The binder covers a largely β-stranded surface of its target, a CARDB domain-containing protein from an uncultured Lamprocystis species. The surface combines strands near both ends of the target chain with neighbouring loops, and offers exposed backbone, nonpolar patches and several arginines. Nothing here has been tested at the bench: all structures and effects on binding are computed.

The target sequence is MDVVRHGHWWRILPTAKSEKNLSHPNLPGFGVTAIDLTPNRPTAGGTFSAAVTVKNRGTAPGDAGTLALWVDQPGVPACGTAGDAAVAVGTLANGASRTLTFDGLPAGAAGAKLLRAFVDYTCVNTEAYDANNQRVKPYTVVP

The 63-residue minibinder starts as DIDVRIPPSYEVSEVLVDMEPLAGGETEVTVFFLDARLTAVARVRLRLRDGRFTLLSDRLYPR

The binder's first strand pairs with the target strand around W10 and I12, while its second and third reach target L114 and P138. Each variant is made from the best design so far, called the reference, and compared with it. All mutations are in the binder.

The first variant is M19R/Y61F. M19, in the second strand, forms a backbone hydrogen bond to target R41, and the loop residue Y61 rests on target P74. Predicted binding is greatly reduced, and the starting design remains the reference. The model cannot place this variant reliably. A positive charge near R41 or the loss of the tyrosine hydroxyl could be responsible, but the pair does not separate them.

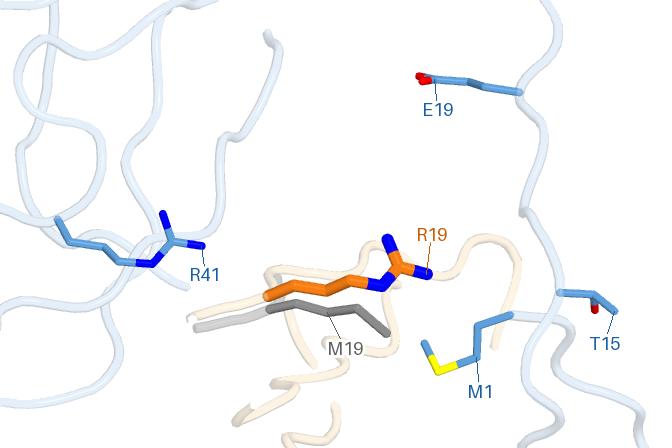
M19R near target M1, E19 and R41, with the old side chain in gray, the new one in orange and target residues in blue. Here and below, any dashes link polar atoms that lie close in one sampled model; only those that persist from model to model count as bonds in the text.

In V17S/T39D, the second strand gives up a valine that contacts target M1, and a loop gives up a threonine that grazes target P74, G75, V76 and R116. The pair is expected to help and becomes the reference. S17 makes only faint contacts, whereas D39 lies against target V76 and hydrogen-bonds to its backbone. Binder F33 also gains contact with target I12. A better-seated loop may contribute, though neither mutation can be credited alone.

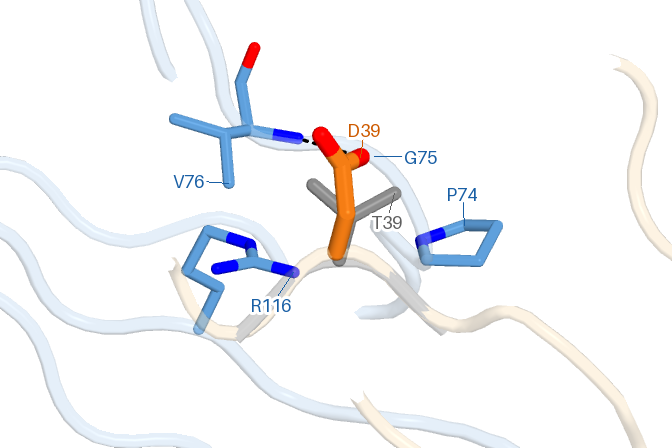
T39D beside target P74, G75, V76 and R116.

E14A shortens a second-strand glutamate that touches target L22 and hydrogen-bonds to target H24. Predicted binding is essentially unchanged, so the reference stands. Alanine keeps the L22 contact without the hydrogen bond, which suggests that this bond adds little.

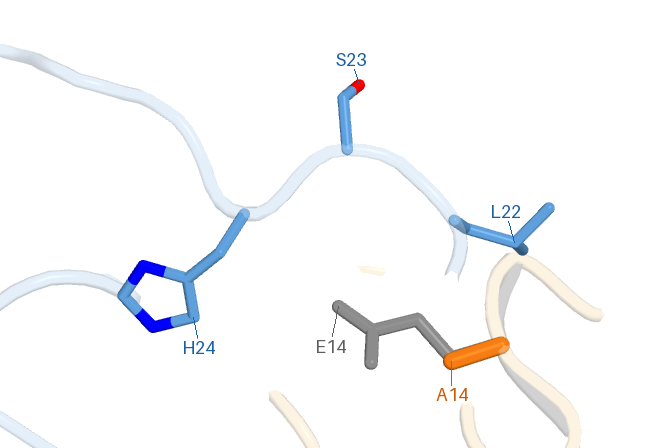
E14A with target L22, S23 and H24.

S17A/A40V alters the serine that brushes target M1, E19 and P138, along with a loop alanine that sits against target P74 and shares a backbone hydrogen bond with it. This combination is expected to hurt badly and is dropped. No dependable binding arrangement emerges. A branched valine may crowd the close approach to P74, but the lost serine hydroxyl could also matter.

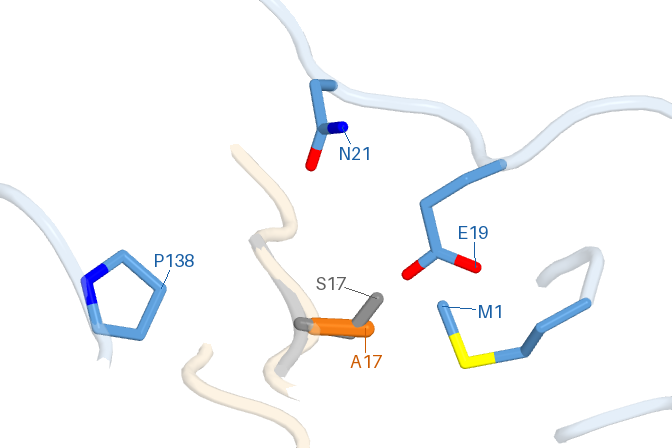
S17A near target M1, E19, N21 and P138, with the variant laid onto the earlier design's pose.

F32, in the third strand, lies across target K113, L114 and P138. With F32L, predicted binding falls sharply, and phenylalanine is kept. The variant's position on the target is uncertain. Leucine is also hydrophobic, so the site probably needs the size and flat shape of the ring as well.

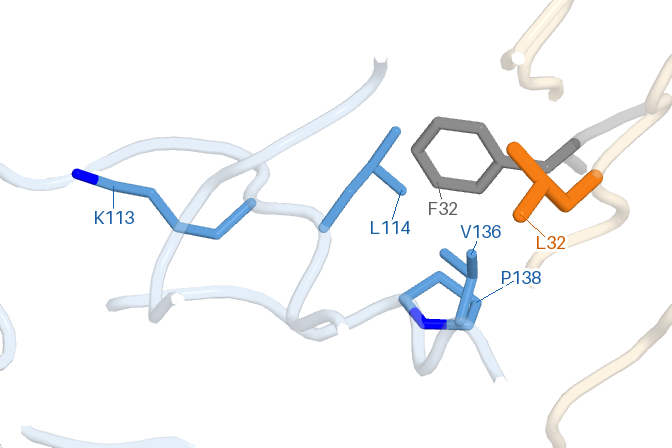
F32L among target K113, L114, V136 and P138.

V15I adds a methyl group to a second-strand valine that touches target V3. Predicted binding stays about level, and the mutation is not adopted. Isoleucine reaches target W10 as well as V3, so there seems to be room for it but little to gain.

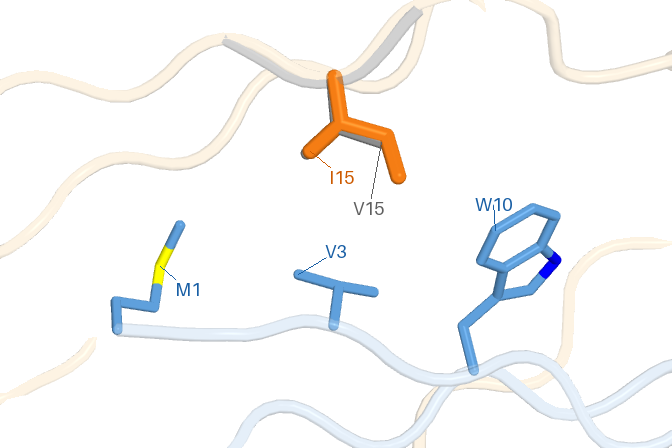
V15I facing target M1, V3 and W10.

S17P replaces the serine in light contact with target M1, E19 and P138. Predicted binding is much reduced, leaving the reference as it is. The model finds no convincing complex. Proline has no amide hydrogen and restricts backbone rotation, so it probably distorts the second strand where it runs along the target.

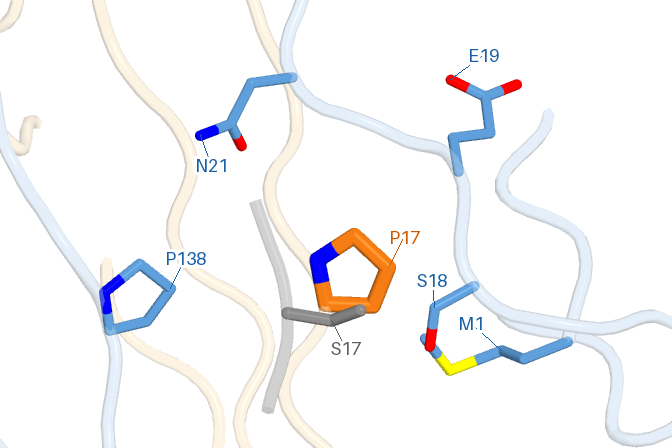
S17P near target M1, S18, E19, N21 and P138.

T30W puts tryptophan in place of a third-strand threonine that meets target A112. It is expected to hurt severely and is discarded. No reliable placement is found, plausibly because the bulky indole cannot fit where a small side chain sat against the target.

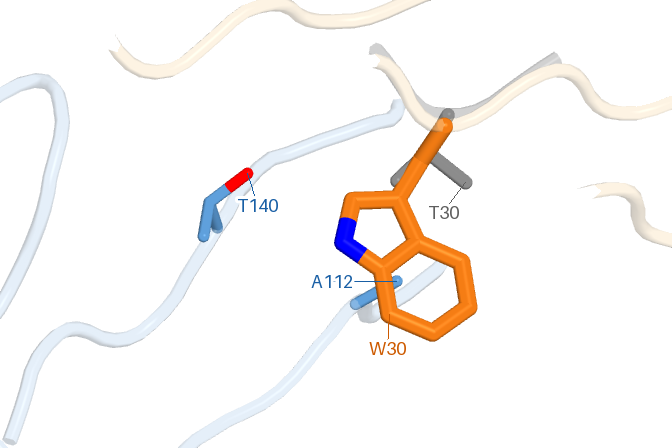
T30W with target A112 and T140.

The loop residue L38 touches target Q134 and makes a backbone hydrogen bond to target R116. L38R brings a large drop in predicted binding, so leucine stays. The binder's placement becomes doubtful. With target R116 and R135 nearby, repulsion of the added positive charge is a likely cause.

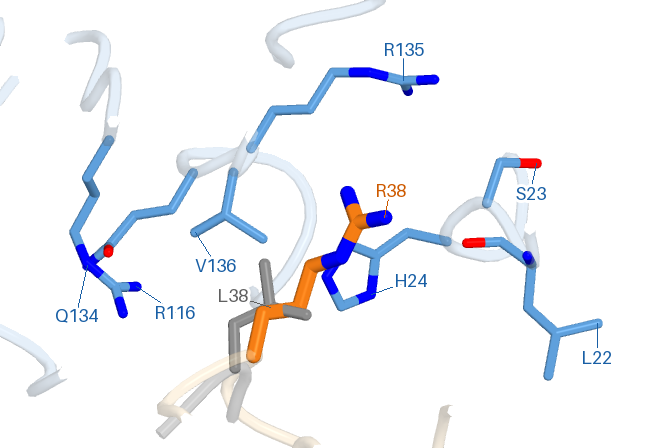
L38R near target H24, R116, Q134 and R135, with the variant laid onto the earlier design's pose.

D18Q changes a second-strand aspartate that forms a salt bridge with target R41, contacts target P138 and Y139, and hydrogen-bonds to both the backbone and side chain of target T140. Predicted binding is far weaker, and the reference is retained. The complex can no longer be modelled with confidence. Glutamine is neutral and one carbon longer, so it probably cannot reproduce the network around the short carboxylate.

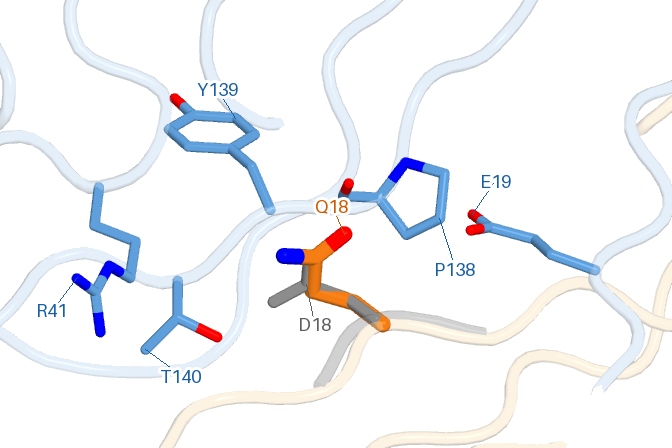
D18Q beside target R41, P138, Y139 and T140.

At the binder's N-terminus, D1L replaces an aspartate lying against target R11 and L13. Little effect on binding is expected, and the change is not kept. Leucine touches the same residues, suggesting that this terminal position is fairly indifferent to charge.

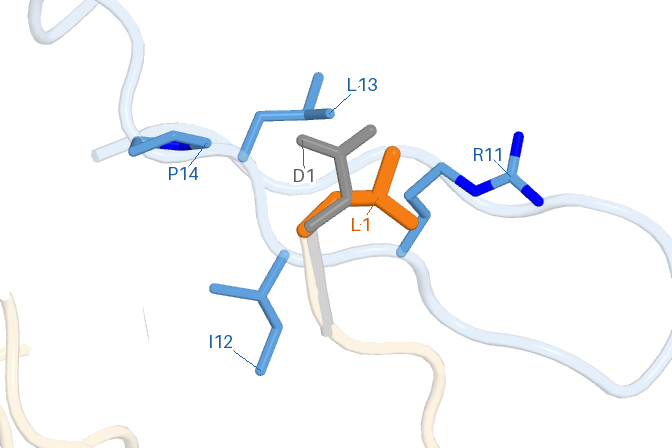
D1L next to target R11, I12, L13 and P14.

D39E lengthens the loop aspartate that contacts target V76 and hydrogen-bonds to its backbone. Predicted binding is about the same, so D39 remains. Glutamate still touches V76 but loses the hydrogen bond. That bond is therefore unlikely to be the whole explanation for the predicted gain from V17S/T39D.

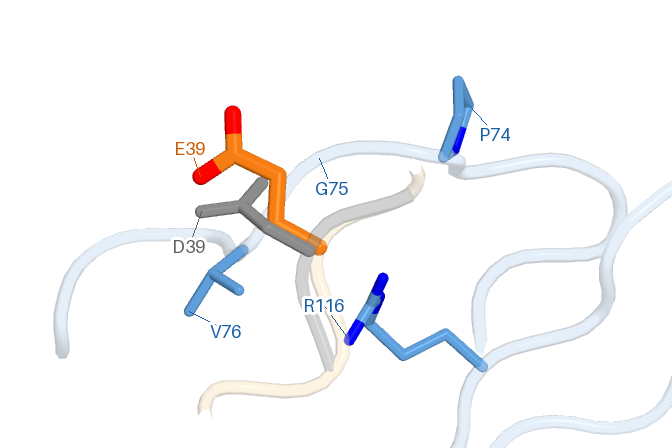
D39E beside target P74, G75, V76 and R116.

R43M removes the charge from a fourth-strand residue that only skims target A112. It is expected neither to help nor to hurt, and the reference stands. Methionine makes no lasting target contact, and binder E20 loses its contact with target T140. Position 43 appears peripheral to the interface.

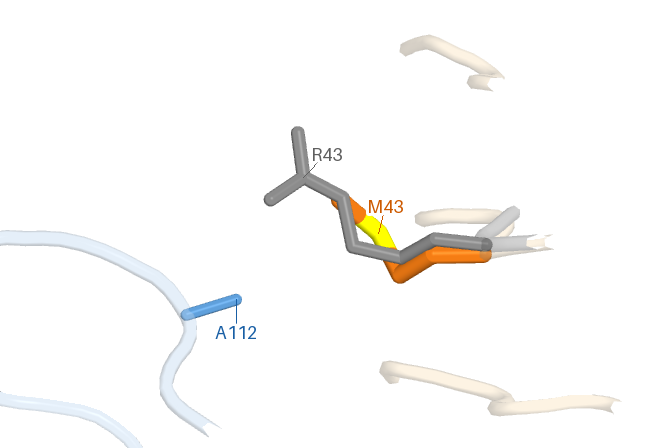
R43M near target A112.

F53G deletes a fifth-strand side chain that covers target M1, I12, L13 and P14. Predicted binding is reduced, and the variant is set aside. Glycine retains only a glancing contact with P14. Binder M19 gains contacts with target M1, K17 and S18, but binder D3, E20 and F33 each lose some. The ring probably both buries nonpolar surface and steadies the surrounding interface.

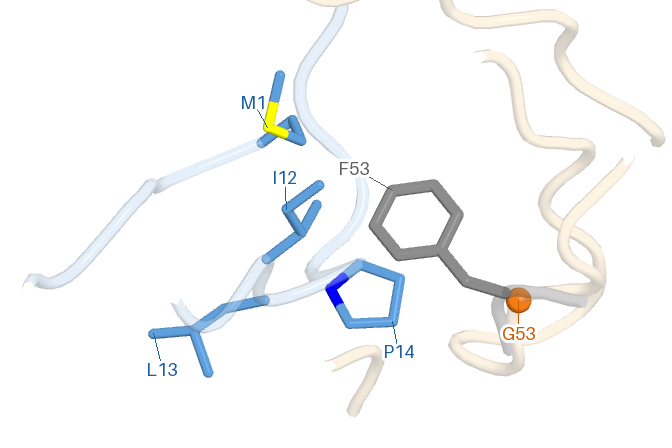
F53G opposite target M1, I12, L13 and P14.

E20, in the second strand, forms a salt bridge with target R41 and touches target T140 and V142. With E20N, predicted binding is improved, and this variant becomes the reference. Asparagine lies against R41 and T140, without the salt bridge or the V142 contact. The contacts do not explain the gain, but they caution against assuming that every salt bridge is worth keeping.

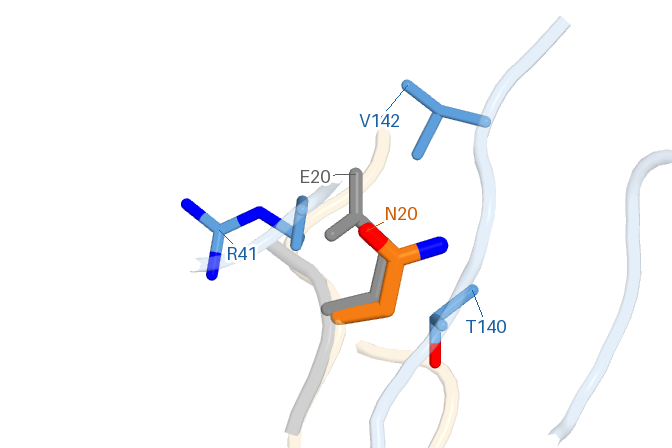
E20N with target R41, T140 and V142.

L38Q returns to the loop leucine that touches target Q134 and bonds through its backbone to target R116. It is expected to help and is carried forward. Glutamine keeps the R116 bond, contacts target H24, R135 and V136, and hydrogen-bonds to the V136 backbone. Elsewhere, binder E14 gains a salt bridge with target R135 and binder V15 reaches target M1, while binder F32 loses target K113 and binder D39 loses its hydrogen bond. A neutral amide seems to suit this site, satisfying exposed backbone as leucine cannot, without the charge of arginine.

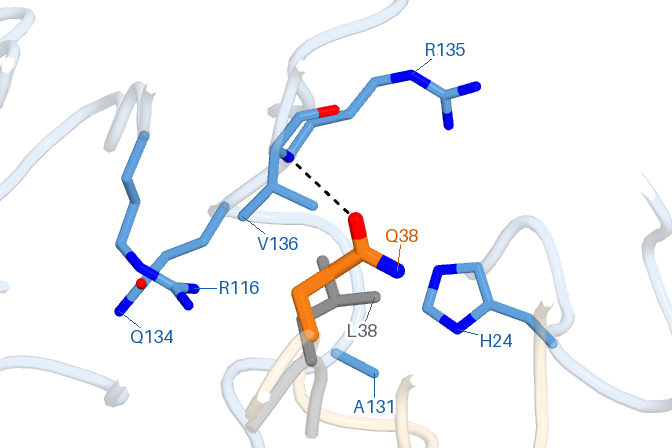
L38Q among target H24, R116, Q134, R135 and V136.

F32H substitutes histidine for the phenylalanine that now rests on target L114 and P138. Predicted binding is greatly reduced, and the reference is unchanged. Histidine touches the same residues, while binder V31 gains target I12 and binder V15 loses target M1. The contacts alone hardly account for so large a loss. Taken with F32L, the result suggests a need for a ring that is both large and nonpolar.

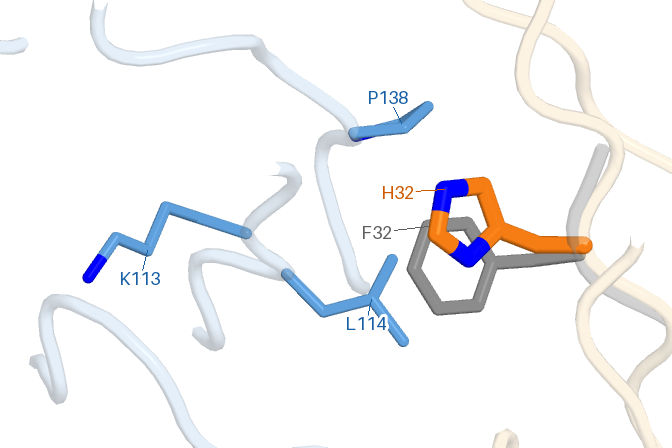
F32H against target K113, L114 and P138.

M19E places an acid at the second-strand position whose backbone hydrogen-bonds to target R41. Predicted binding holds roughly steady, and methionine is kept. Glutamate makes only slight contact with R41, so an opposite charge nearby does not guarantee a salt bridge.

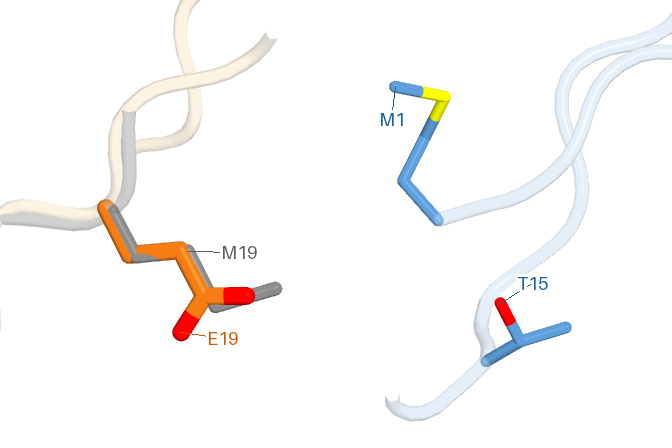
M19E near target M1 and T15.

M19Y replaces the same methionine, with its backbone bond to target R41, by tyrosine. No appreciable change in binding is predicted, and the reference stays. Tyrosine contacts target M1 and hydrogen-bonds to its backbone, but the R41 bond is gone. Binder F53 also gains contact with M1 as binder V15 loses it. These exchanges may simply cancel.

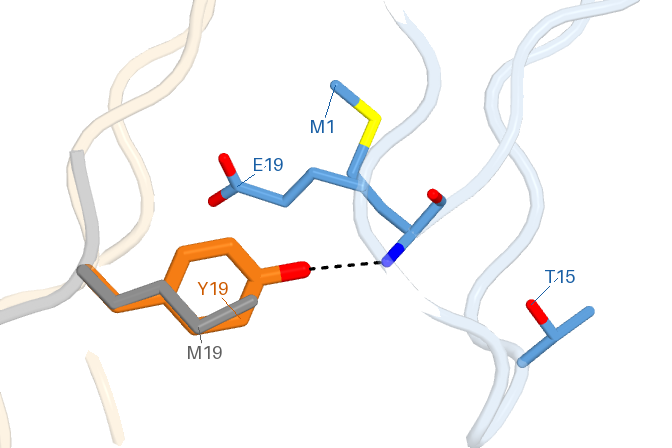
M19Y near target M1, T15 and E19.

The best design overall is V17S/E20N/L38Q/T39D. It has a confidently modelled interface, and its predicted binding is much improved over the start.

Its sequence is DIDVRIPPSYEVSEVLSDMNPLAGGETEVTVFFLDARQDAVARVRLRLRDGRFTLLSDRLYPR

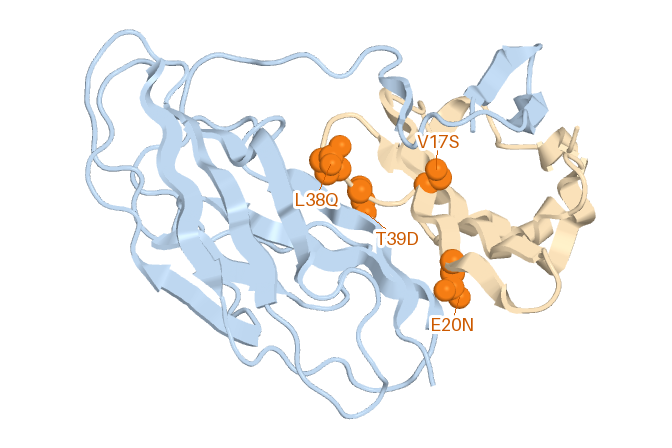
The whole final complex, with the target in pale blue, the binder in pale orange and side chains that differ from the start as orange spheres.

The predictions favor a binder that meets this target with paired backbone and a few well-fitted side chains. In the final model, binder I2, V4 and I6 pair with target I12, W10 and H8, and binder S13, V15 and S17 pair with the stretch from target S18 to S23. Among the side chains tested, the predictions favor phenylalanine at position 32 over target L114 and P138, and phenylalanine at 53 over target I12, L13 and P14. They also favor a short acid at 18 beside target T140, a small residue at 30 opposite target A112, and neutral amides at 20 and 38, the latter reaching the backbone of target V136. S17 and D39 are supported as a pair. Positions 1, 14, 15, 19, 39 and 43 tolerate the single substitutions tried on their respective references.

The predictions argue against proline at 17, a longer neutral side chain at 18, tryptophan at 30, leucine or histidine at 32, arginine at 38 and glycine at 53. M19R/Y61F and S17A/A40V are also disfavored, although the responsible mutation in each pair is unknown.